# Shaping a minibinder against a TniQ family protein

The target is a TniQ family protein from Bacillaceae, possibly a single domain of it. Its binding site spans helices and adjoining loops, mixing aromatic, aliphatic and polar side chains.

Target sequence: MINFLPQIYENELLYSVIARYQRMTGIVSKRALVEDLFGRIIKYYSSLFPQYIQSFVDNLPLGSKITVKELIQNHTMYSFYTAFLSEKKANTVYQHMAYGNKGAKINPKQLIGLGGSKVRFQNI

Starting binder, 64 residues in three helices: MTDEEILALFLRRVDEKGGAESPAIAFEIVHRELGAWDLDHAEQVNRVFAAGKEILAERKAAMQ

This is the structural model for those sequences.
Amino acid sequence: MINFLPQIYENELLYSVIARYQRMTGIVSKRALVEDLFGRIIKYYSSLFPQYIQSFVDNLPLGSKITVKELIQNHTMYSFYTAFLSEKKANTVYQHMAYGNKGAKINPKQLIGLGGSKVRFQNI
Amino acid sequence: MTDEEILALFLRRVDEKGGAESPAIAFEIVHRELGAWDLDHAEQVNRVFAAGKEILAERKAAMQ
């Protein structure tokens, strides 16, 4: 459990919050940074398609009012990925972002309409 | 690049990719051109993200 998280600003992506936290703490290793914030090892953390957001929230200081739903909906690219997906497909993306493969296993390129694209989700 | 130049690039990429089907692709391309993950670009990326969200909300409302 971390002792403090900087205030999450309106329209701020989670990767930006992580970058500010890194600057505040001086943690050099990106792997150590993610482990500190999420309270677990995440082998392939993607900055623009995060997963295990429930673990991030569980690792916040006591009395934090930030929810998984608020983070996914307002502080990730979720709205871009799911803008024109059916409700069922959008929920599948949500479950994967919240819980990783335990929530839903997805092929992001096929699910969110990026099939055949050379777009890659950048890892930390 | 200025915020206005980046937003214009975003809109052009959305239009080139068929708009409604590829907003994530357009943003990923713009994000690559802004540079990788780093703090010096984060505020600008957040502003472009906010502007992109508003555009998508308008397009979704128009589809109803």
């Amino acid at each position: 459990m971390i002792n403090f998280l900087p205030q999450i600003y309106e329209n701020e992506l989670l990767y930006s919050v992580i970058a500010r936290y890194q600057r505040m703490t001086g943690i050099v290793s990106k792997r150590a940074l993610v482990e500190d914030l999420f309270g677990r090892i995440i082998k392939y953390y993607s900055s623009l398609f995060p997963q295990y957001i429930q673990s991030f929230v569980d690792n916040l200081p006591l009395g934090s009012k930030i929810t998984v739903k608020e983070l996914i909906q307002n502080h990730t690219m979720y709205s871009f990925y799911t803008a024109f997906l059916s409700e069922k497909k959008a929920n599948t993306v949500y479950q994967h972002m919240a819980y990783g493969n335990k929530g839903a296993k997805i092929n992001p390129k096929q699910l969110i309409g990026l099939g055949g694209s050379k777009v890659r989700f950048q890892n930390i | 690049m200025t915020d206005e130049e980046i937003l214009a690039l975003f809109l052009r990429r959305v239009d080139e990719k068929g708009g409604a089907e590829s907003p994530a692709i357009a943003f990923e391309i713009v994000h690559r051109e802004l540079g990788a993950w780093d703090l010096d670009h984060a505020e600008q990326v957040n502003r472009v993200f906010a502007a992109g969200k508003e555009i998508l909300a308008e397009r979704k409302a128009a589809m109803q």

Every structure and outcome here is a computed prediction, and no binding has been measured.

At the start, the binder's F10, F27, F49 and L56 gather around target F80, while its N46 and K53 supply hydrogen bonds. All swaps are in the binder, and each mutant is built on and compared with the best design so far.

1. What are A to E at position 24 and F to R at position 27 likely to do to binding? They are predicted to diminish it. In the binder's second helix, A24 rests against target Y81, and F27 against target M77 and F80. The mutant cannot be placed reliably. Charges probably suit this hydrophobic patch poorly, though neither swap is tested alone.

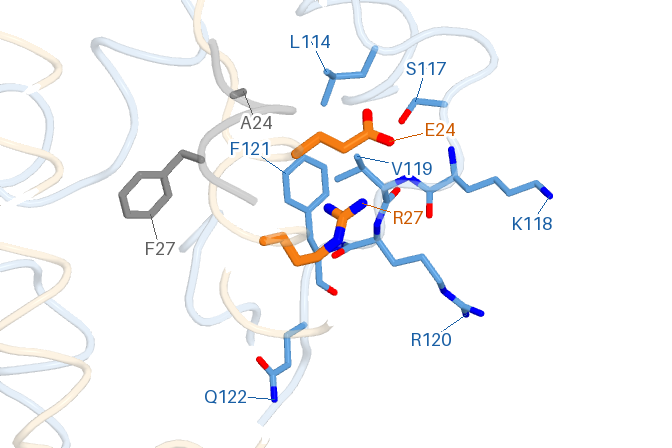
A to E at position 24 and F to R at position 27, overlaid on the earlier pose near target L114, V119 and F121, with old side chains gray, new ones orange and target residues blue. Throughout, dashed lines are the polar contacts of just the one model drawn; the description keeps to bonds found in a majority of the models.

2. After N to Y at position 46, does the binder hold the target more or less avidly? Far less avidly, the prediction suggests. From the third helix, binder N46 touches target E12 and hydrogen-bonds to target S16 and the L13 backbone. With tyrosine, no dependable pose emerges. Its large ring probably cannot reproduce the small amide's bonding geometry.

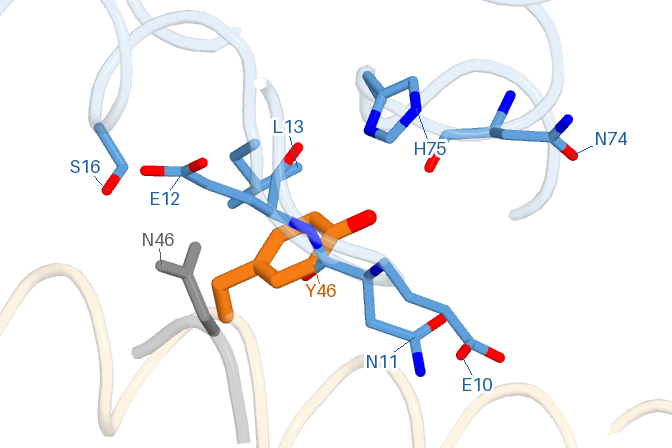
N to Y at position 46, overlaid on the earlier pose near target E12, L13 and S16.

3. Is the mutant with F to I at position 49 a stronger binder or a weaker one? A much weaker one, as modelled. Binder F49, in the third helix, nestles among target N11, L13, T76, M77 and F80. The mutant's placement is uncertain, perhaps because a shorter, branched side chain cannot fill that space.

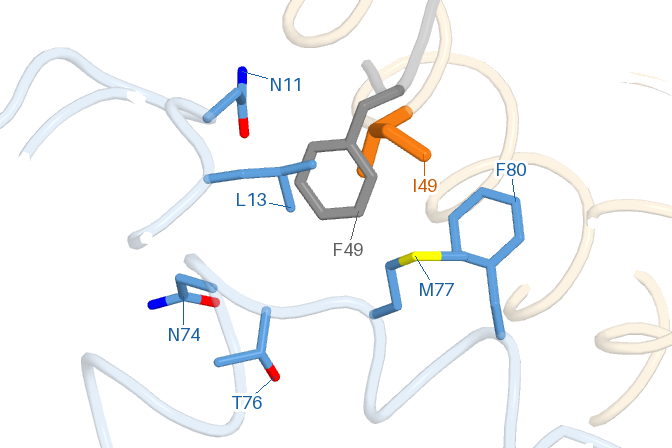
F to I at position 49, with target L13, M77 and F80.

4. Suppose V to I at position 14 and L to V at position 39 are introduced: what happens to binding? It is predicted to improve, and both swaps are kept. Position 14, in the first helix, has no lasting target contact either way. Loop position 39 trades packing on target A19 and R23 for a light touch on N123 and I124. The binder shifts, bringing its A24 onto target M77 and F80 and its E28 onto target L48. This reseating may explain the gain.

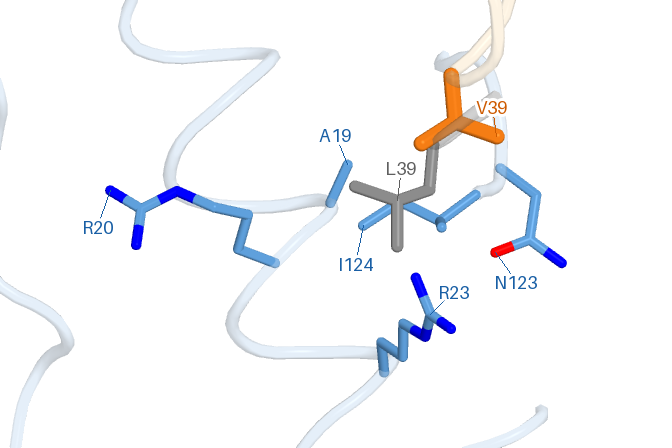
L to V at position 39, with target A19, R23, N123 and I124.

5. Is L to A at position 34 likely to hurt the interaction? No, it is expected to help greatly, and the swap carries forward. Neither residue at this second-helix position keeps contact with the target, and the binder even loses packing elsewhere on target Y15, L48 and L114. The contacts do not explain the gain.

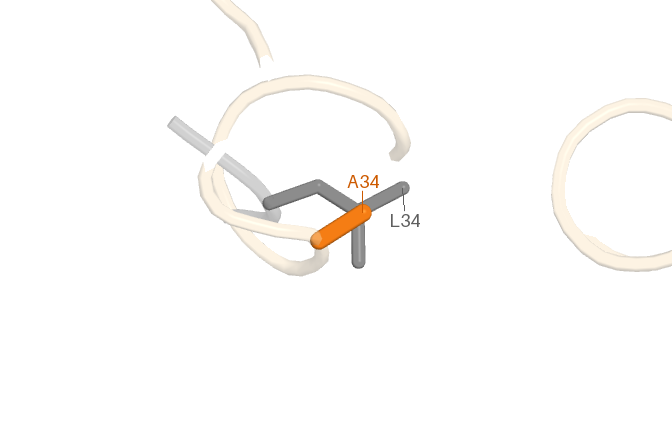
L to A at position 34, with no target residue near enough to draw.

6. What are E to P at position 28 and F to K at position 49 likely to do to binding? They are predicted to diminish it sharply. Binder E28 lies against target V119, and binder F49 sits between target L13 and F80. The mutant has no reliable pose. Proline may disturb the second helix, while lysine would put a charge into a largely hydrophobic pocket.

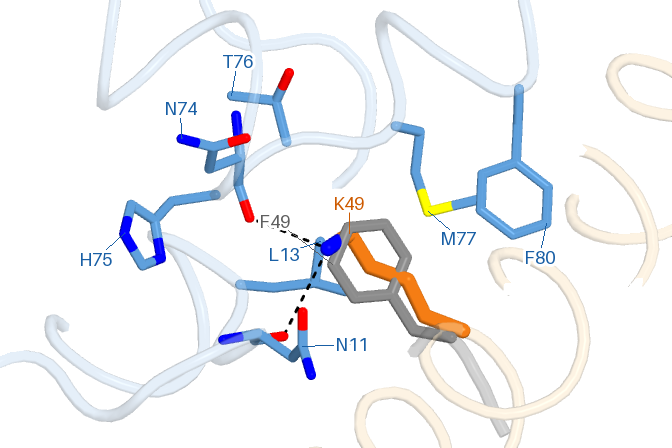
F to K at position 49, with target L13, M77 and F80.

7. After P to A at position 23, is binding more or less avid? Much less avid, by prediction. Binder P23, early in the second helix, contacts target F80 and F84, whereas alanine reaches only F80. The binder moves, and its A24 leaves target M77 and F80. Proline's rigid ring may help seat this helix.

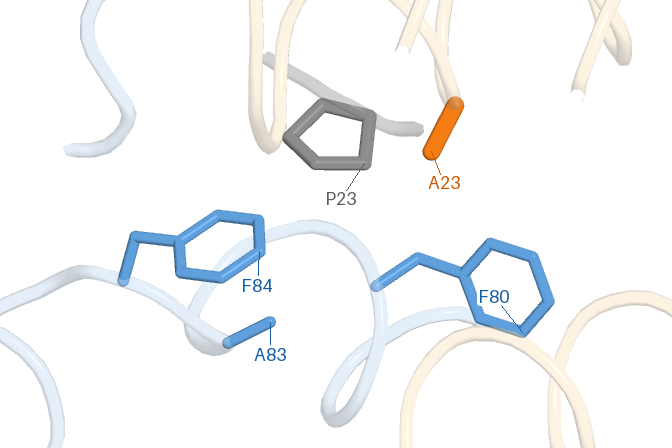
P to A at position 23, with target F80, A83 and F84.

8. Does L to E at position 9 make a stronger binder or a weaker one? Neither, as computed binding is about the same. This first-helix position does not engage the target before or after, which may be why it tolerates a charge. The swap is not kept.

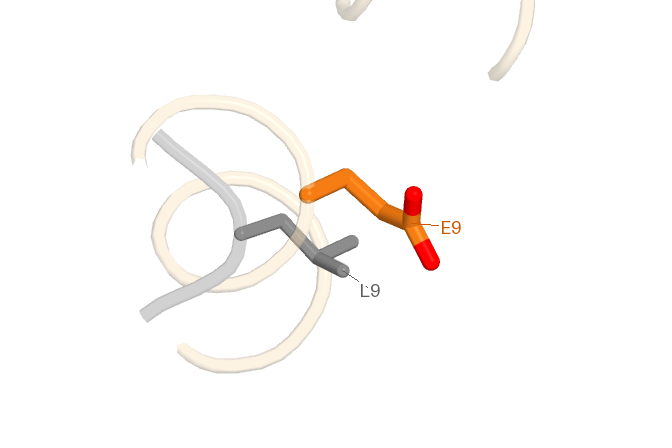
L to E at position 9, with no target residue near enough to draw.

9. Suppose a mutant combines F to W at position 10, I to E at position 25 and E to K at position 28: what happens to binding? It is expected to weaken greatly. Position 10 still meets target F80, position 25 grazes target V119 instead of L48, and position 28 lets go of target V119. In the shifted pose, binder P23 loses target F80 and binder A24 loses target M77. That looser seating may be the cause, but no single swap can be blamed.

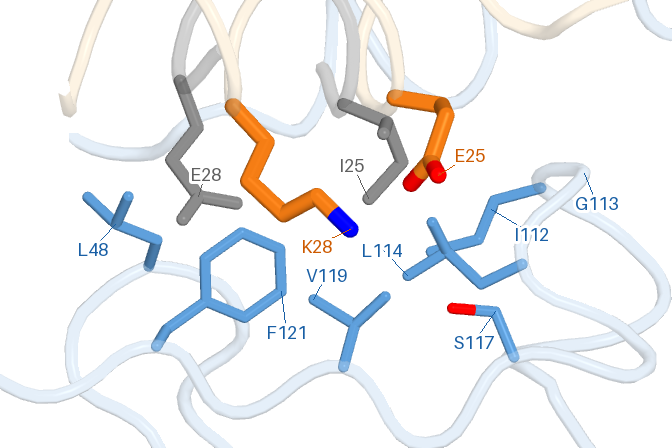
I to E at position 25 and E to K at position 28, with target L48 and V119.

10. Are E to W at position 28, R to H at position 32 and V to L at position 45 likely to hurt the interaction? No, they are predicted to help, and all three are kept. Binder W28 extends beyond target V119 to L48 and Q122, and binder L45 reaches target L13 as well as Y15. Position 32 loses a faint touch on target Q122. Elsewhere, the backbone of binder V39 gains a hydrogen bond to target Y15. Broader packing plausibly helps, though the swaps' shares are unknown.

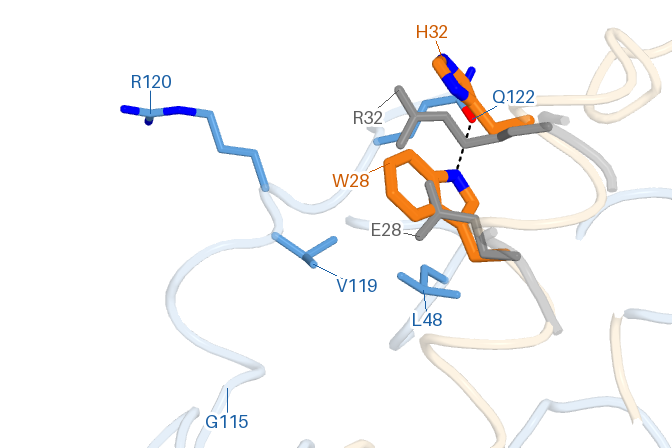
E to W at position 28 and R to H at position 32, with target L48, V119 and Q122.

11. What are E to T at position 21 and F to L at position 27 likely to do to binding? They are predicted to diminish it greatly. In the binder's loop, T21 packs against target I112, G113 and L114, where glutamate only brushes I112. However, position 27 loses target M77 and F80, and the pose shifts. Losing the aromatic ring probably outweighs the added loop contacts.

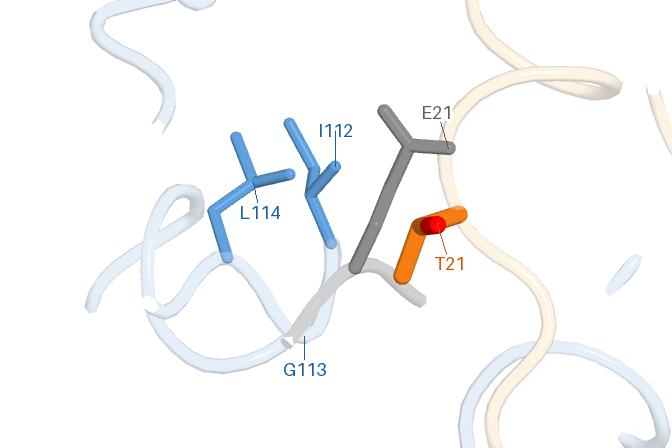
E to T at position 21, with target I112, G113 and L114.

12. After P to S at position 23 and K to R at position 53, is binding more or less avid? Far less avid, as modelled. Binder R53, in the third helix, retains lysine's contacts with target N11 and F80 and adds hydrogen bonds to target N74. Yet binder S23 loses target F84 and only skims F80 as the binder moves. Given mutant 7, removing proline is the likelier cause.

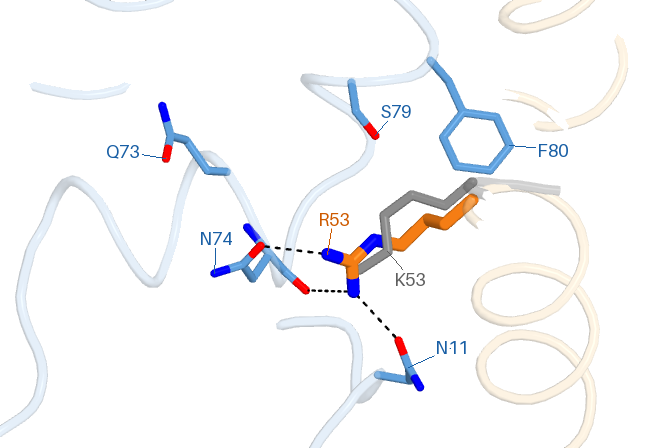
K to R at position 53, with target N11, N74 and F80.

13. Does I to V at position 29 give a stronger binder or a weaker one? Neither, with predicted binding roughly equal. This second-helix position loses only a glancing contact with target V119, which probably contributes little. The best design so far stands.

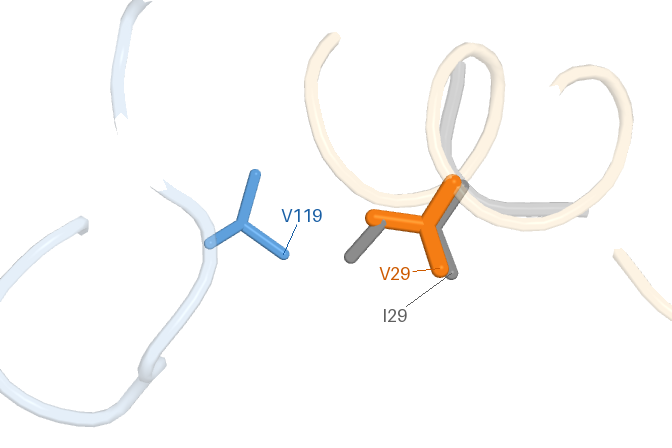
I to V at position 29, with target V119.

14. Suppose L to V at position 45 and K to R at position 60 are introduced: what happens to binding? It is expected to weaken. Binder V45 keeps target Y15 but loses L13, and binder V39 loses its backbone hydrogen bond to target Y15. Position 60 makes only marginal contacts around target T82 and A83 either way. With mutant 10, this suggests that leucine's reach matters, although it is never tested alone.

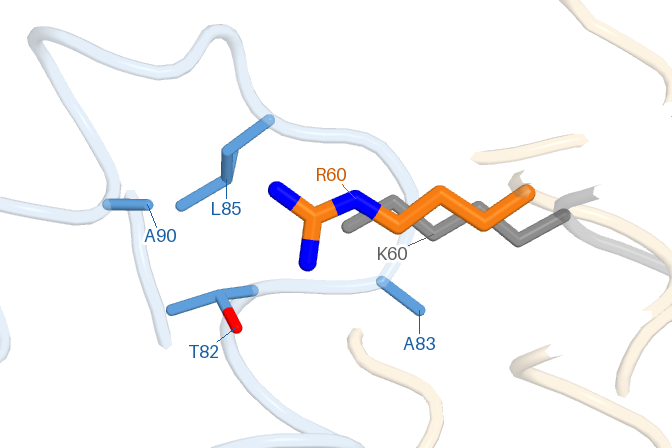
K to R at position 60, with target T82, A83, L85 and A90.

15. Is I to V at position 25 likely to hurt the interaction? No, the modelled interaction stays about the same. This second-helix position exchanges target I112 for L114, so one hydrophobic contact may replace another. Isoleucine stays.

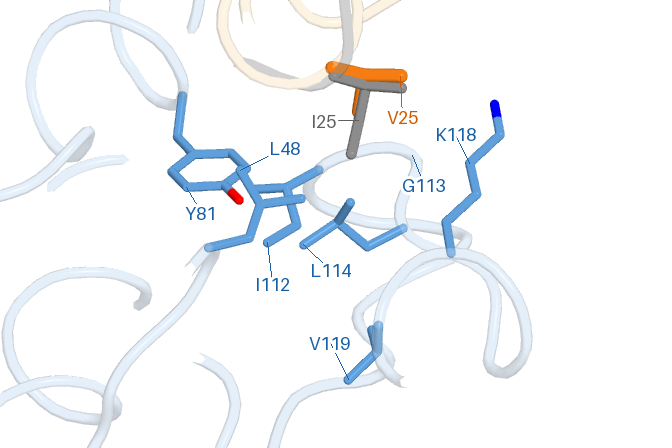
I to V at position 25, with target I112 and L114.

16. What are S to K at position 22, I to F at position 25 and F to L at position 49 likely to do to binding? They are predicted to diminish it severely. Loop position 22 loses its hydrogen bonds to the backbone of target L111 and I112, position 25 leaves target I112, and position 49 gives up target T76 and M77. The pose shifts, and any of these losses could contribute.

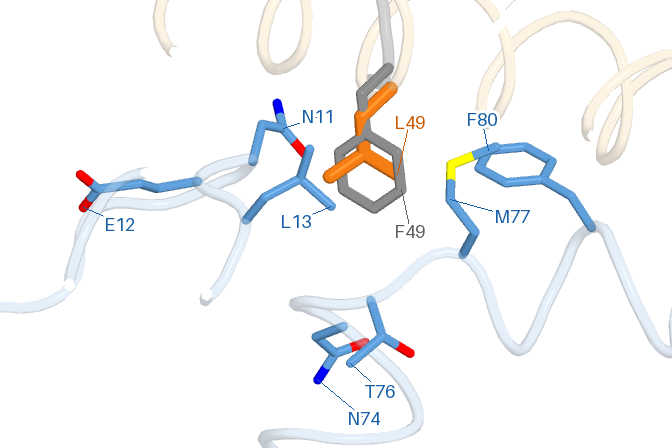
F to L at position 49, with target L13, T76, M77 and F80.

17. After P to A at position 23, K to E at position 53 and M to F at position 63, is binding more or less avid? Much less avid, by prediction. Positions 23 and 63 both lose target F84, position 53 hydrogen-bonds to target S79 instead of N11, and the binder shifts. The proline swap is very costly alone in mutant 7, so the other two are hard to judge.

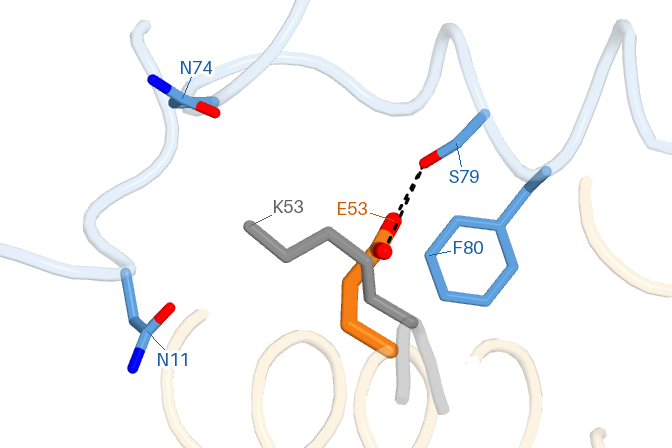
K to E at position 53, with target N11, S79 and F80.

18. Does I to L at position 25 make a stronger binder or a weaker one? A weaker one, as computed. Leucine gives up target I112 and merely grazes G113, while binder W28 moves from target V119 to F121. Since valine is tolerated, branching close to the backbone may suit this spot.

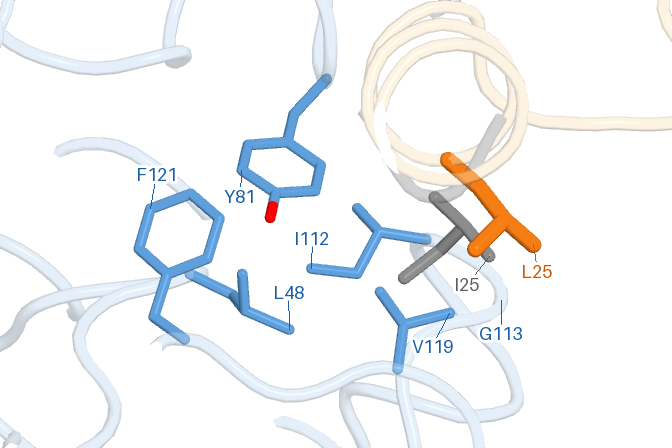
I to L at position 25, with target I112, G113, V119 and F121.

The best design overall is mutant 10, which carries I14, W28, H32, A34, V39 and L45. It is predicted to bind far better than the starting binder, with a confidently modelled interface.

Its sequence: MTDEEILALFLRRIDEKGGAESPAIAFWIVHHEAGAWDVDHAEQLNRVFAAGKEILAERKAAMQ

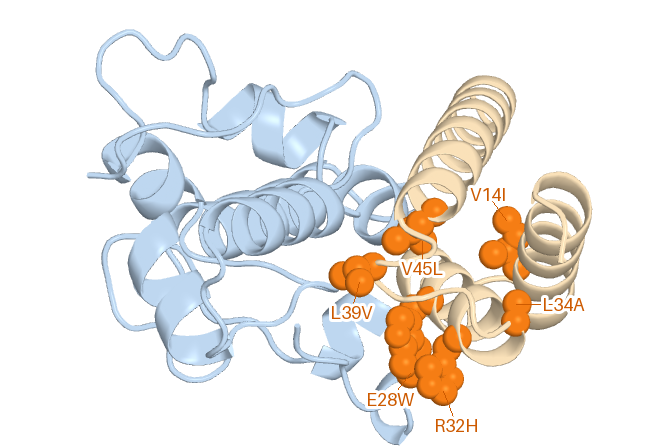
The whole final complex, with the target pale blue, the binder pale orange and side chains that differ from the start as orange spheres.

The predictions favor a binder that covers the target's hydrophobic M77, F80 and F84 patch, using phenylalanine at 49, proline at 23 and probably alanine at 24 and phenylalanine at 27. They also favor asparagine at binder position 46, bonding to target L13 and S16, and isoleucine or valine at 25. Alanine at 34 helps greatly, for reasons the contacts do not reveal. Support for binder W28 and L45, and for the I14 and V39 pair, comes only from combined swaps.

They disfavor charges facing the hydrophobic patch, tyrosine at 46, leucine at 25, and giving up the rings at 23, 27 or 49, even in exchange for extra contacts elsewhere.